Q: The target is the BACK domain of Kelch repeat and BTB domain-containing protein 2 from Pongo abelii: CVRLLSFADLFSCEELKQSAKRMVEHKFTAVYHQDAFMQLSHDLLIDILSSDNLNVEKEETVREAAMLWLEYNTESRSQYLSSVLSQIRIDALSEVT

The starting nanobody, numbered sequentially, is: QVQLVEYGGGSVQAGGYLRLSCVASGSTFLLLVMGWYRQAPGKERELVASIDYLRTTNYADSVKGRFTISRDNAKNTVYLQMNSLKPEDTAVYYCAARKFSSREYAYWGQGTQVTVSS

Predicted complex (target, then binder):
Amino acid sequence: CVRLLSFADLFSCEELKQSAKRMVEHKFTAVYHQDAFMQLSHDLLIDILSSDNLNVEKEETVREAAMLWLEYNTESRSQYLSSVLSQIRIDALSEVT
Amino acid sequence: QVQLVEYGGGSVQAGGYLRLSCVASGSTFLLLVMGWYRQAPGKERELVASIDYLRTTNYADSVKGRFTISRDNAKNTVYLQMNSLKPEDTAVYYCAARKFSSREYAYWGQGTQVTVSS
Repeated sequence: CVRLLSFADLFSCEELKQSAKRMVEHKFTAVYHQDAFMQLSHDLLIDILSSDNLNVEKEETVREAAMLWLEYNTESRSQYLSSVLSQIRIDALSEVT
Repeated sequence: QVQLVEYGGGSVQAGGYLRLSCVASGSTFLLLVMGWYRQAPGKERELVASIDYLRTTNYADSVKGRFTISRDNAKNTVYLQMNSLKPEDTAVYYCAARKFSSREYAYWGQGTQVTVSS
């Protein structure tokens, strides 16, 4: 379902995109380790992580998914650190004590 | 690639203190689990302290209460404050880093000597 989400977004197929998004939300714990998840665009990742409909038992799972996504391609994804970490309530700059 | 450089090693008398720092190059510091290892001559390298992206810390029993690990994410730097030093703390201290998703430390500094004389 994650590859379908990326496909639907690339071609602006909004009905398909929302259907695929609901599938990813429902199966989140099963899919966030998949390579297709690691290839999500930044905008799709944020859309998924911010969803109130994620089928997860623990917020730690959402934090893990975000960290894995960032680690997958740190060169290209370093620009997104602040935005992604803010979705999981981690402010990179304000963490200094 | 992550490069790590340790600072602050030296010689001190027992009961003294030292502060080690480790500066990481690269843009990924926020994602890393940072650790300090030490190795005395003829002994296995051992984990002394670690700190993750949430600032959750772990310490070896031998240093608990005496050593404090901390991180400054704005400066890409991890610190080890070493108080109440003992001759048994004499070792080469290594800064190490791993990805959040990895169990093994993949990035290592060159090491800095700490010598505690009685």

A: Every structure and outcome here comes from a model's predictions, with nothing measured in an assay.

Q: What does Leu31→Thr do in the binder's CDR1?

A: Computed binding goes down. Leucine lies against the target's Met67, Leu70, Glu71 and Leu81, whereas the threonine mutant has no reliable pose. A short, polar side chain probably serves this largely hydrophobic patch poorly.

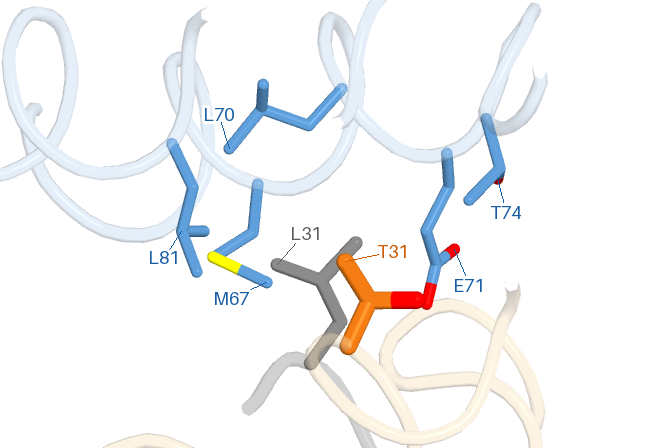
Leu31→Thr near the target's Met67, Leu70 and Leu81, with the old side chain gray, the new one orange and target residues blue. Throughout, dashed lines are the polar contacts of just the one model drawn; the text goes by what most predictions agree on, which may be fewer bonds.

Q: And Leu31→Val?

A: It ranks lower than the start, again without a dependable pose. Valine is nonpolar, so polarity cannot be the whole explanation. Both replacements are shorter and branch next to the backbone, suggesting that leucine's reach and shape matter.

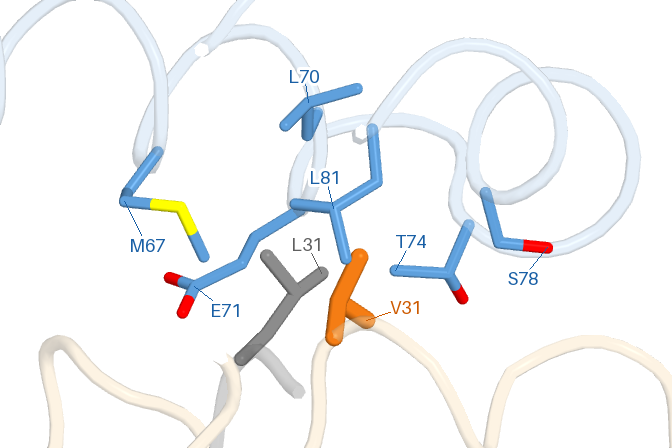
Leu31→Val beside the target's Met67, Leu70 and Leu81.

Q: What about Leu54→Pro in CDR2?

A: Computed binding goes up, making this the best design so far. Leucine touches the target's Ile90, while proline meets both Ile90 and Leu93 in a shifted pose. The binder's Tyr53 backbone and Thr56 gain hydrogen bonds to the target's Arg63, and Tyr53 trades target Ile90 for Leu85. Binder Leu30 and Leu31 lose target Ala92 and Met67, respectively. Proline may hold the loop in a shape that suits this surface.

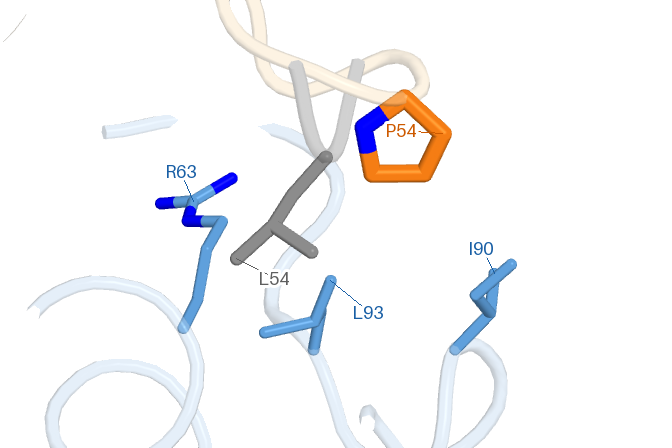
Leu54→Pro with the target's Arg63, Ile90 and Leu93, the old binder overlaid on the new pose.

Q: With Pro54 in place, how does Asn58→Gln fare?

A: It ranks about level with the best design so far and is not kept. Either amide only grazes the target's Thr97, so the extra length seems to offer little.

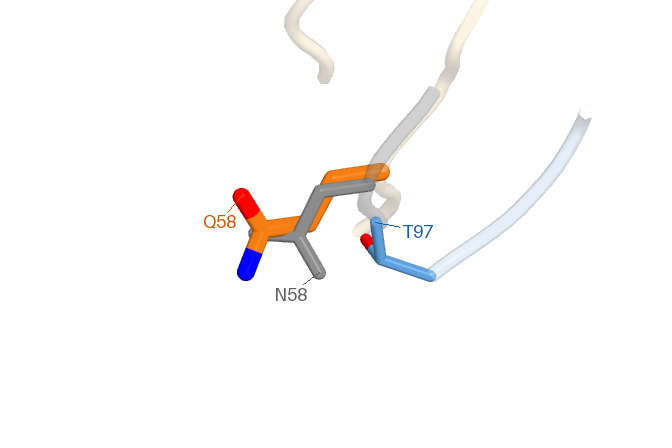
Asn58→Gln next to the target's Thr97.

Q: What happens with Ser27→Gly in CDR1?

A: Computed binding is essentially unchanged, and serine stays. It brushes the target's Leu81, while glycine makes no lasting contact. The binder's Thr28 picks up Leu81 and its Leu31 regains target Met67, with no clear benefit.

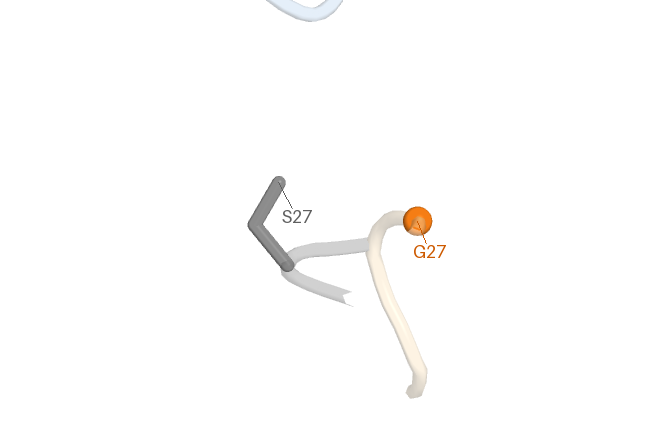
Ser27→Gly, with the old binder overlaid on the new pose and no target residue near enough to draw.

Q: How about Thr57→Ile in CDR2?

A: This mutant ranks lower. Threonine pairs its backbone with those of the target's Glu95 and Thr97, and its hydroxyl also bonds to the Glu95 backbone. Isoleucine replaces those bonds with packing against target Val96, and the binder's Thr56 loses its bond to target Ser94. Nonpolar contact appears to be a poor exchange for this network.

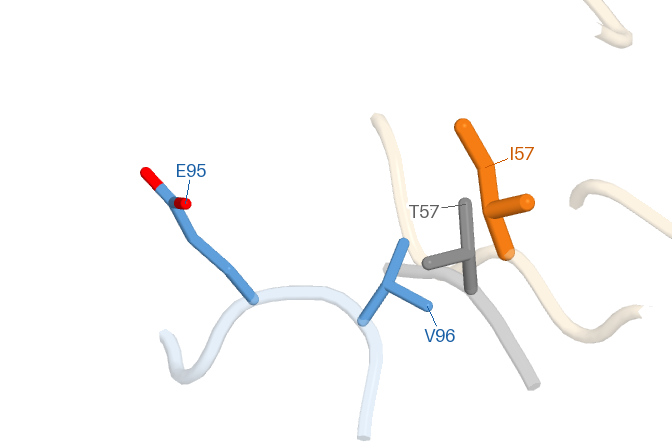
Thr57→Ile alongside the target's Glu95 and Val96.

Q: What does Pro54→Arg do?

A: Computed binding drops. Arginine forms a salt bridge with the target's Glu60, but gives up proline's contacts with Ile90 and Leu93 and puts a positive charge near target Arg63. The pose moves, and the binder's Tyr53 and Thr56 lose their bonds to Arg63. These costs probably outweigh the salt bridge.

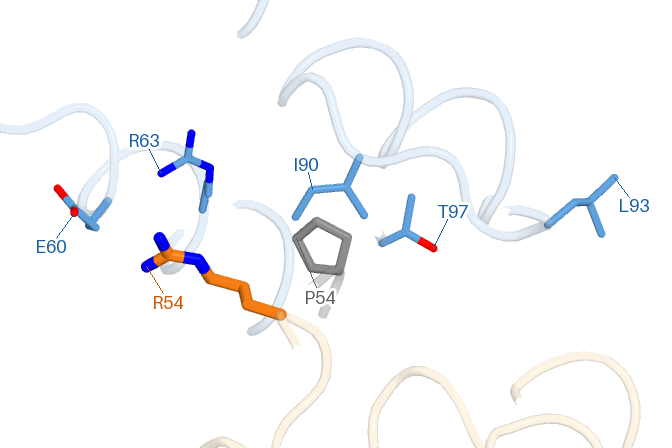
Pro54→Arg among the target's Glu60, Arg63, Ile90 and Leu93.

Q: And Leu30→Val in CDR1?

A: The ranking holds about steady, so leucine remains. It rests on the target's Leu85, while valine touches both Leu81 and Leu85. The binder's Thr56 and Thr57 lose hydrogen bonds to the backbones of target Ser94 and Glu95, so gains and losses may cancel.

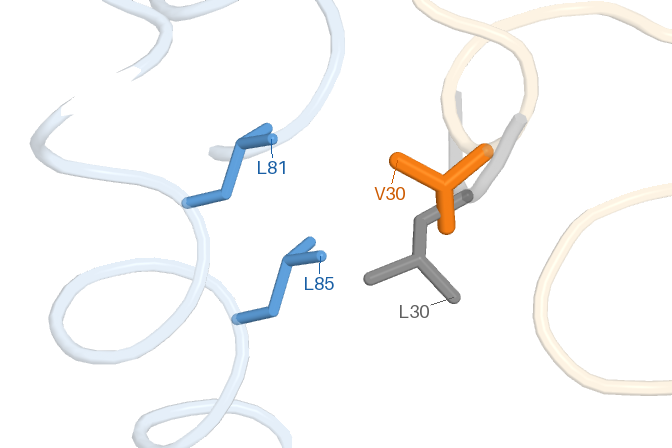
Leu30→Val beside the target's Leu81 and Leu85.

Q: What about Leu30→Phe?

A: Computed binding goes down. The ring meets the target's Leu85, as leucine does, and the same CDR2 hydrogen bonds disappear as with valine. Those losses alone therefore do not explain the result, and the ring's bulk may be responsible.

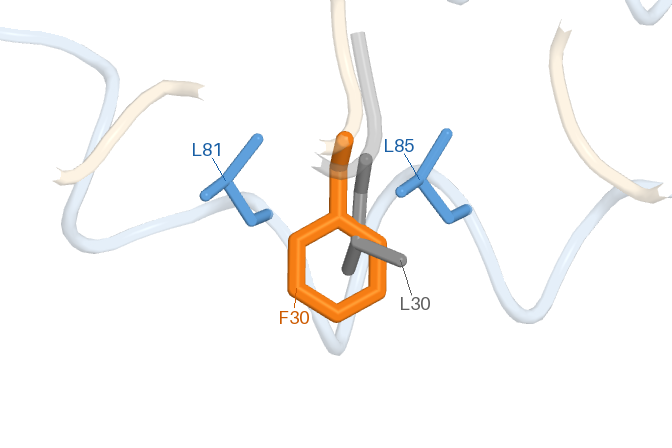
Leu30→Phe near the target's Leu81 and Leu85.

Q: How does Asp52→Glu in CDR2 fare?

A: It ranks higher and joins Pro54 in the best design so far. Both acids form a salt bridge with the target's Arg63, and the only added contact is between binder Thr28 and target Thr74. The longer side chain may meet the arginine at a better angle, though the contacts do not establish that.

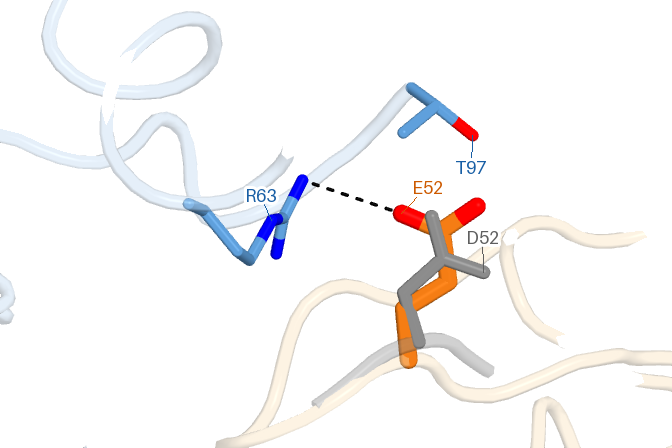
Asp52→Glu with the target's Arg63 and Thr97.

Q: What follows from Phe100→Leu in CDR3?

A: Computed binding falls sharply. Phenylalanine lies across the target's Arg63, Glu64 and Met67, with its backbone hydrogen-bonded to Glu71. The leucine mutant cannot be placed with confidence, suggesting that this helix face needs a broad, flat ring.

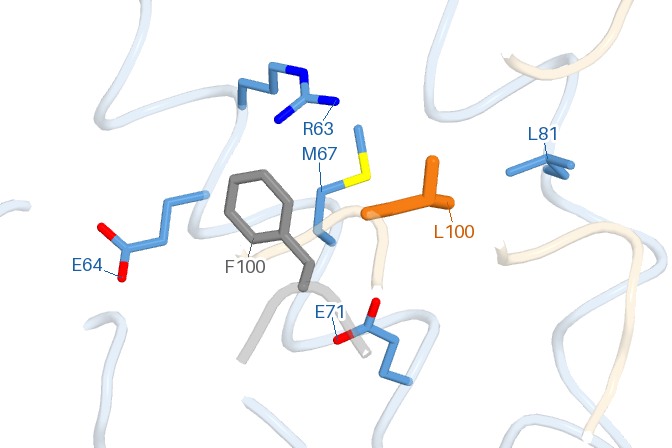
Phe100→Leu by the target's Arg63, Glu64, Met67 and Glu71.

Q: And Tyr53→Ile in CDR2?

A: The mutant ranks far lower. Tyrosine contacts the target's Met67, Leu85 and Ile88, but isoleucine retains only Leu85, along with the backbone bond to Arg63. The pose shifts, and the binder's Thr56 loses its hold on target Arg63, Ser94 and Val96. The ring seems to bridge these hydrophobic residues and help position the loop.

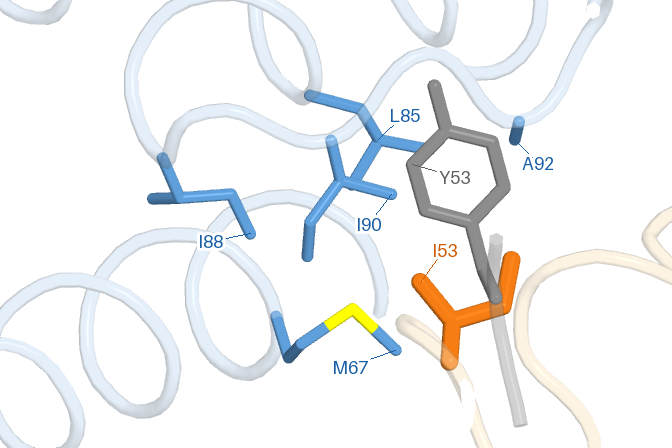
Tyr53→Ile among the target's Met67, Leu85 and Ile88.

Q: What does Arg55→Gly do in the same loop?

A: Computed binding declines. Arginine only skims the target's Ile90, Asp91 and Glu95, and glycine has no persistent contact. The binder's Thr56 and Thr57 also lose bonds to target Ser94 and Glu95. Glycine may loosen the loop, or the positive charge may be useful near those acidic residues.

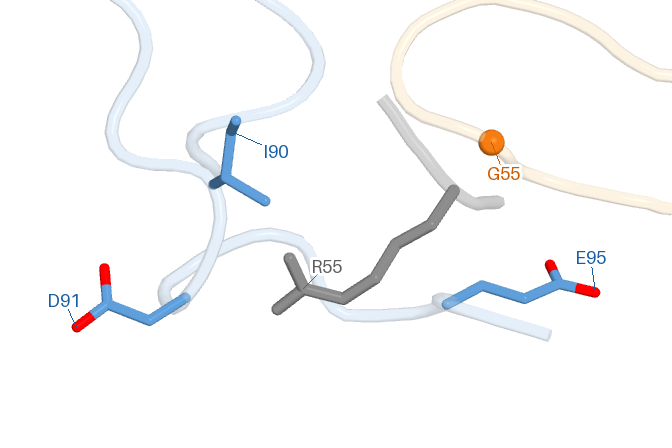
Arg55→Gly near the target's Ile90, Asp91 and Glu95.

Q: How about Phe100→Tyr?

A: Computed binding rises, so Tyr100 is carried forward with Glu52 and Pro54. It keeps the contact with the target's Met67 and the backbone bond to Glu71, but no longer rests on Arg63 or Glu64. The binder's Glu52 now packs against Arg63, while its Tyr53 and Thr56 lose target Ile88 and Val96. The hydroxyl has no evident partner, and the contacts leave the gain unexplained.

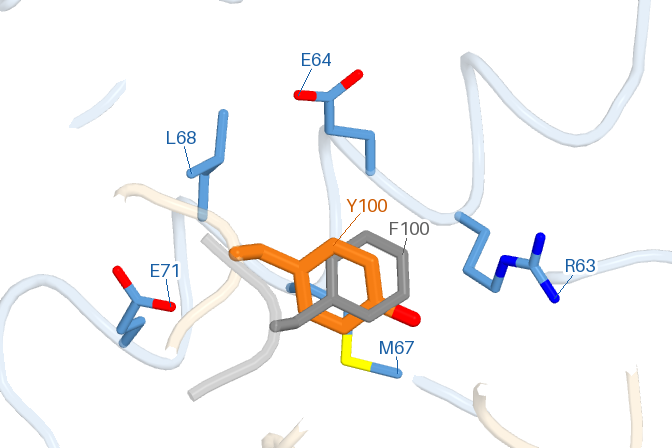
Phe100→Tyr with the target's Arg63, Glu64, Met67 and Glu71.

Q: What happens with Tyr53→Asp?

A: It ranks far below the best design so far. Tyrosine sits against the target's Met67 and Leu85, whereas the aspartate mutant yields no trustworthy pose. A short, charged side chain is probably ill suited to these nonpolar neighbors.

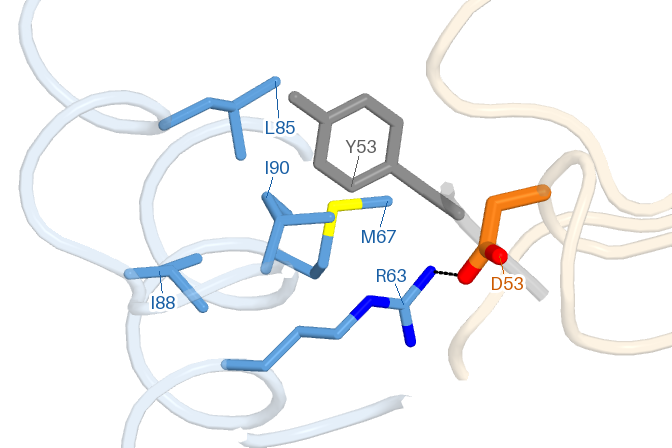
Tyr53→Asp near the target's Arg63, Met67 and Leu85.

Q: And Tyr53→His?

A: Computed binding goes down, though less than with isoleucine or aspartate. Histidine preserves the contacts with the target's Met67 and Leu85 and the backbone bond to Arg63. A ring seems to help, but this smaller, more polar one may pack less well.

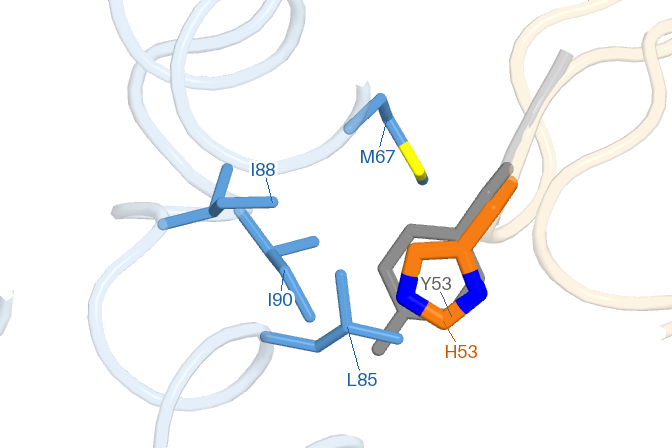
Tyr53→His beside the target's Met67, Leu85 and Ile88.

Q: What about Leu30→Trp?

A: This substitution ranks lower, although tryptophan adds the target's Leu81 to leucine's contact with Leu85. Together with the phenylalanine and valine results, that suggests a modest aliphatic side chain fits here better than a large ring.

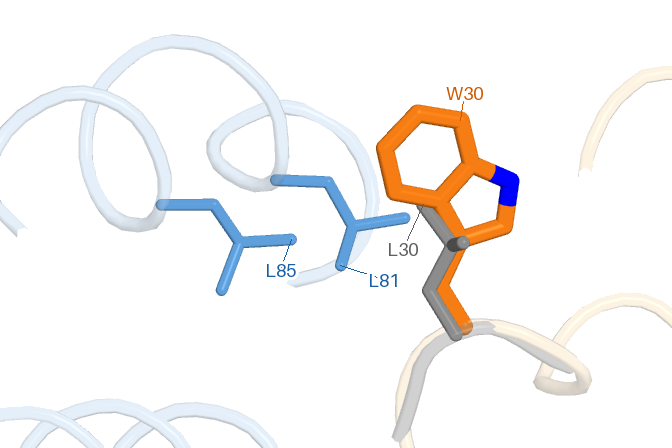
Leu30→Trp next to the target's Leu81 and Leu85.

Q: How does Glu52→Asp fare alongside Tyr100?

A: Computed binding decreases, and glutamate stays. Aspartate keeps the salt bridge with the target's Arg63 but loses the packing against it, while binder Tyr53 regains target Ile88. Glutamate is thus preferred with either ring at binder position 100, plausibly for its reach.

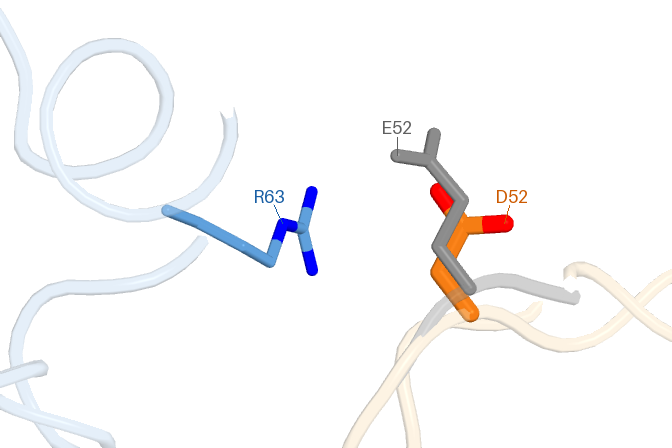
Glu52→Asp facing the target's Arg63.

Q: Which design is best overall?

A: The one carrying Asp52→Glu + Leu54→Pro + Phe100→Tyr, which ranks far higher than the start and has a moderately confident predicted interface. Its sequence is: QVQLVEYGGGSVQAGGYLRLSCVASGSTFLLLVMGWYRQAPGKERELVASIEYPRTTNYADSVKGRFTISRDNAKNTVYLQMNSLKPEDTAVYYCAARKYSSREYAYWGQGTQVTVSS

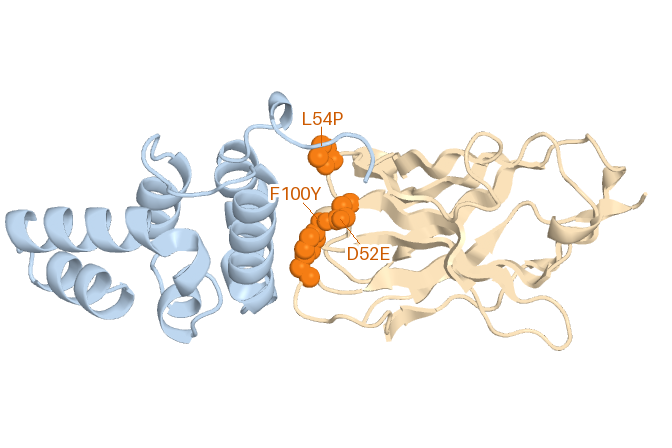
The final complex, with the target pale blue, the binder pale orange and side chains that differ from the start as orange spheres.

Q: What does this target want from a binder?

A: The predictions favor nonpolar side chains of the right shape on its helices. The binder's Leu31 covers the target's Met67, Leu70 and Leu81, while leucine or valine at binder position 30 meets Leu85. Tyrosines at binder positions 53 and 100 both rest on target Met67, and a compact Pro54 suits target Ile90 and Leu93.

Polar contacts complete the modelled interface. The target's Arg63 takes a salt bridge from binder Glu52 and hydrogen bonds from Thr56 and the Tyr53 backbone. The binder's Thr56 and Thr57 bond to the target loop from Ser94 to Thr97, while its Ser101 and the Tyr100 backbone bond to target Glu71.

Binder positions 27 and 58 tolerate the small changes tried. The predictions argue against shortening the side chain at 31 or 52, large rings at 30, losing the ring at 53 or 100, histidine at 53, arginine at 54, glycine at 55 and isoleucine at 57. Throughout, fit appears to matter more than simply adding contacts.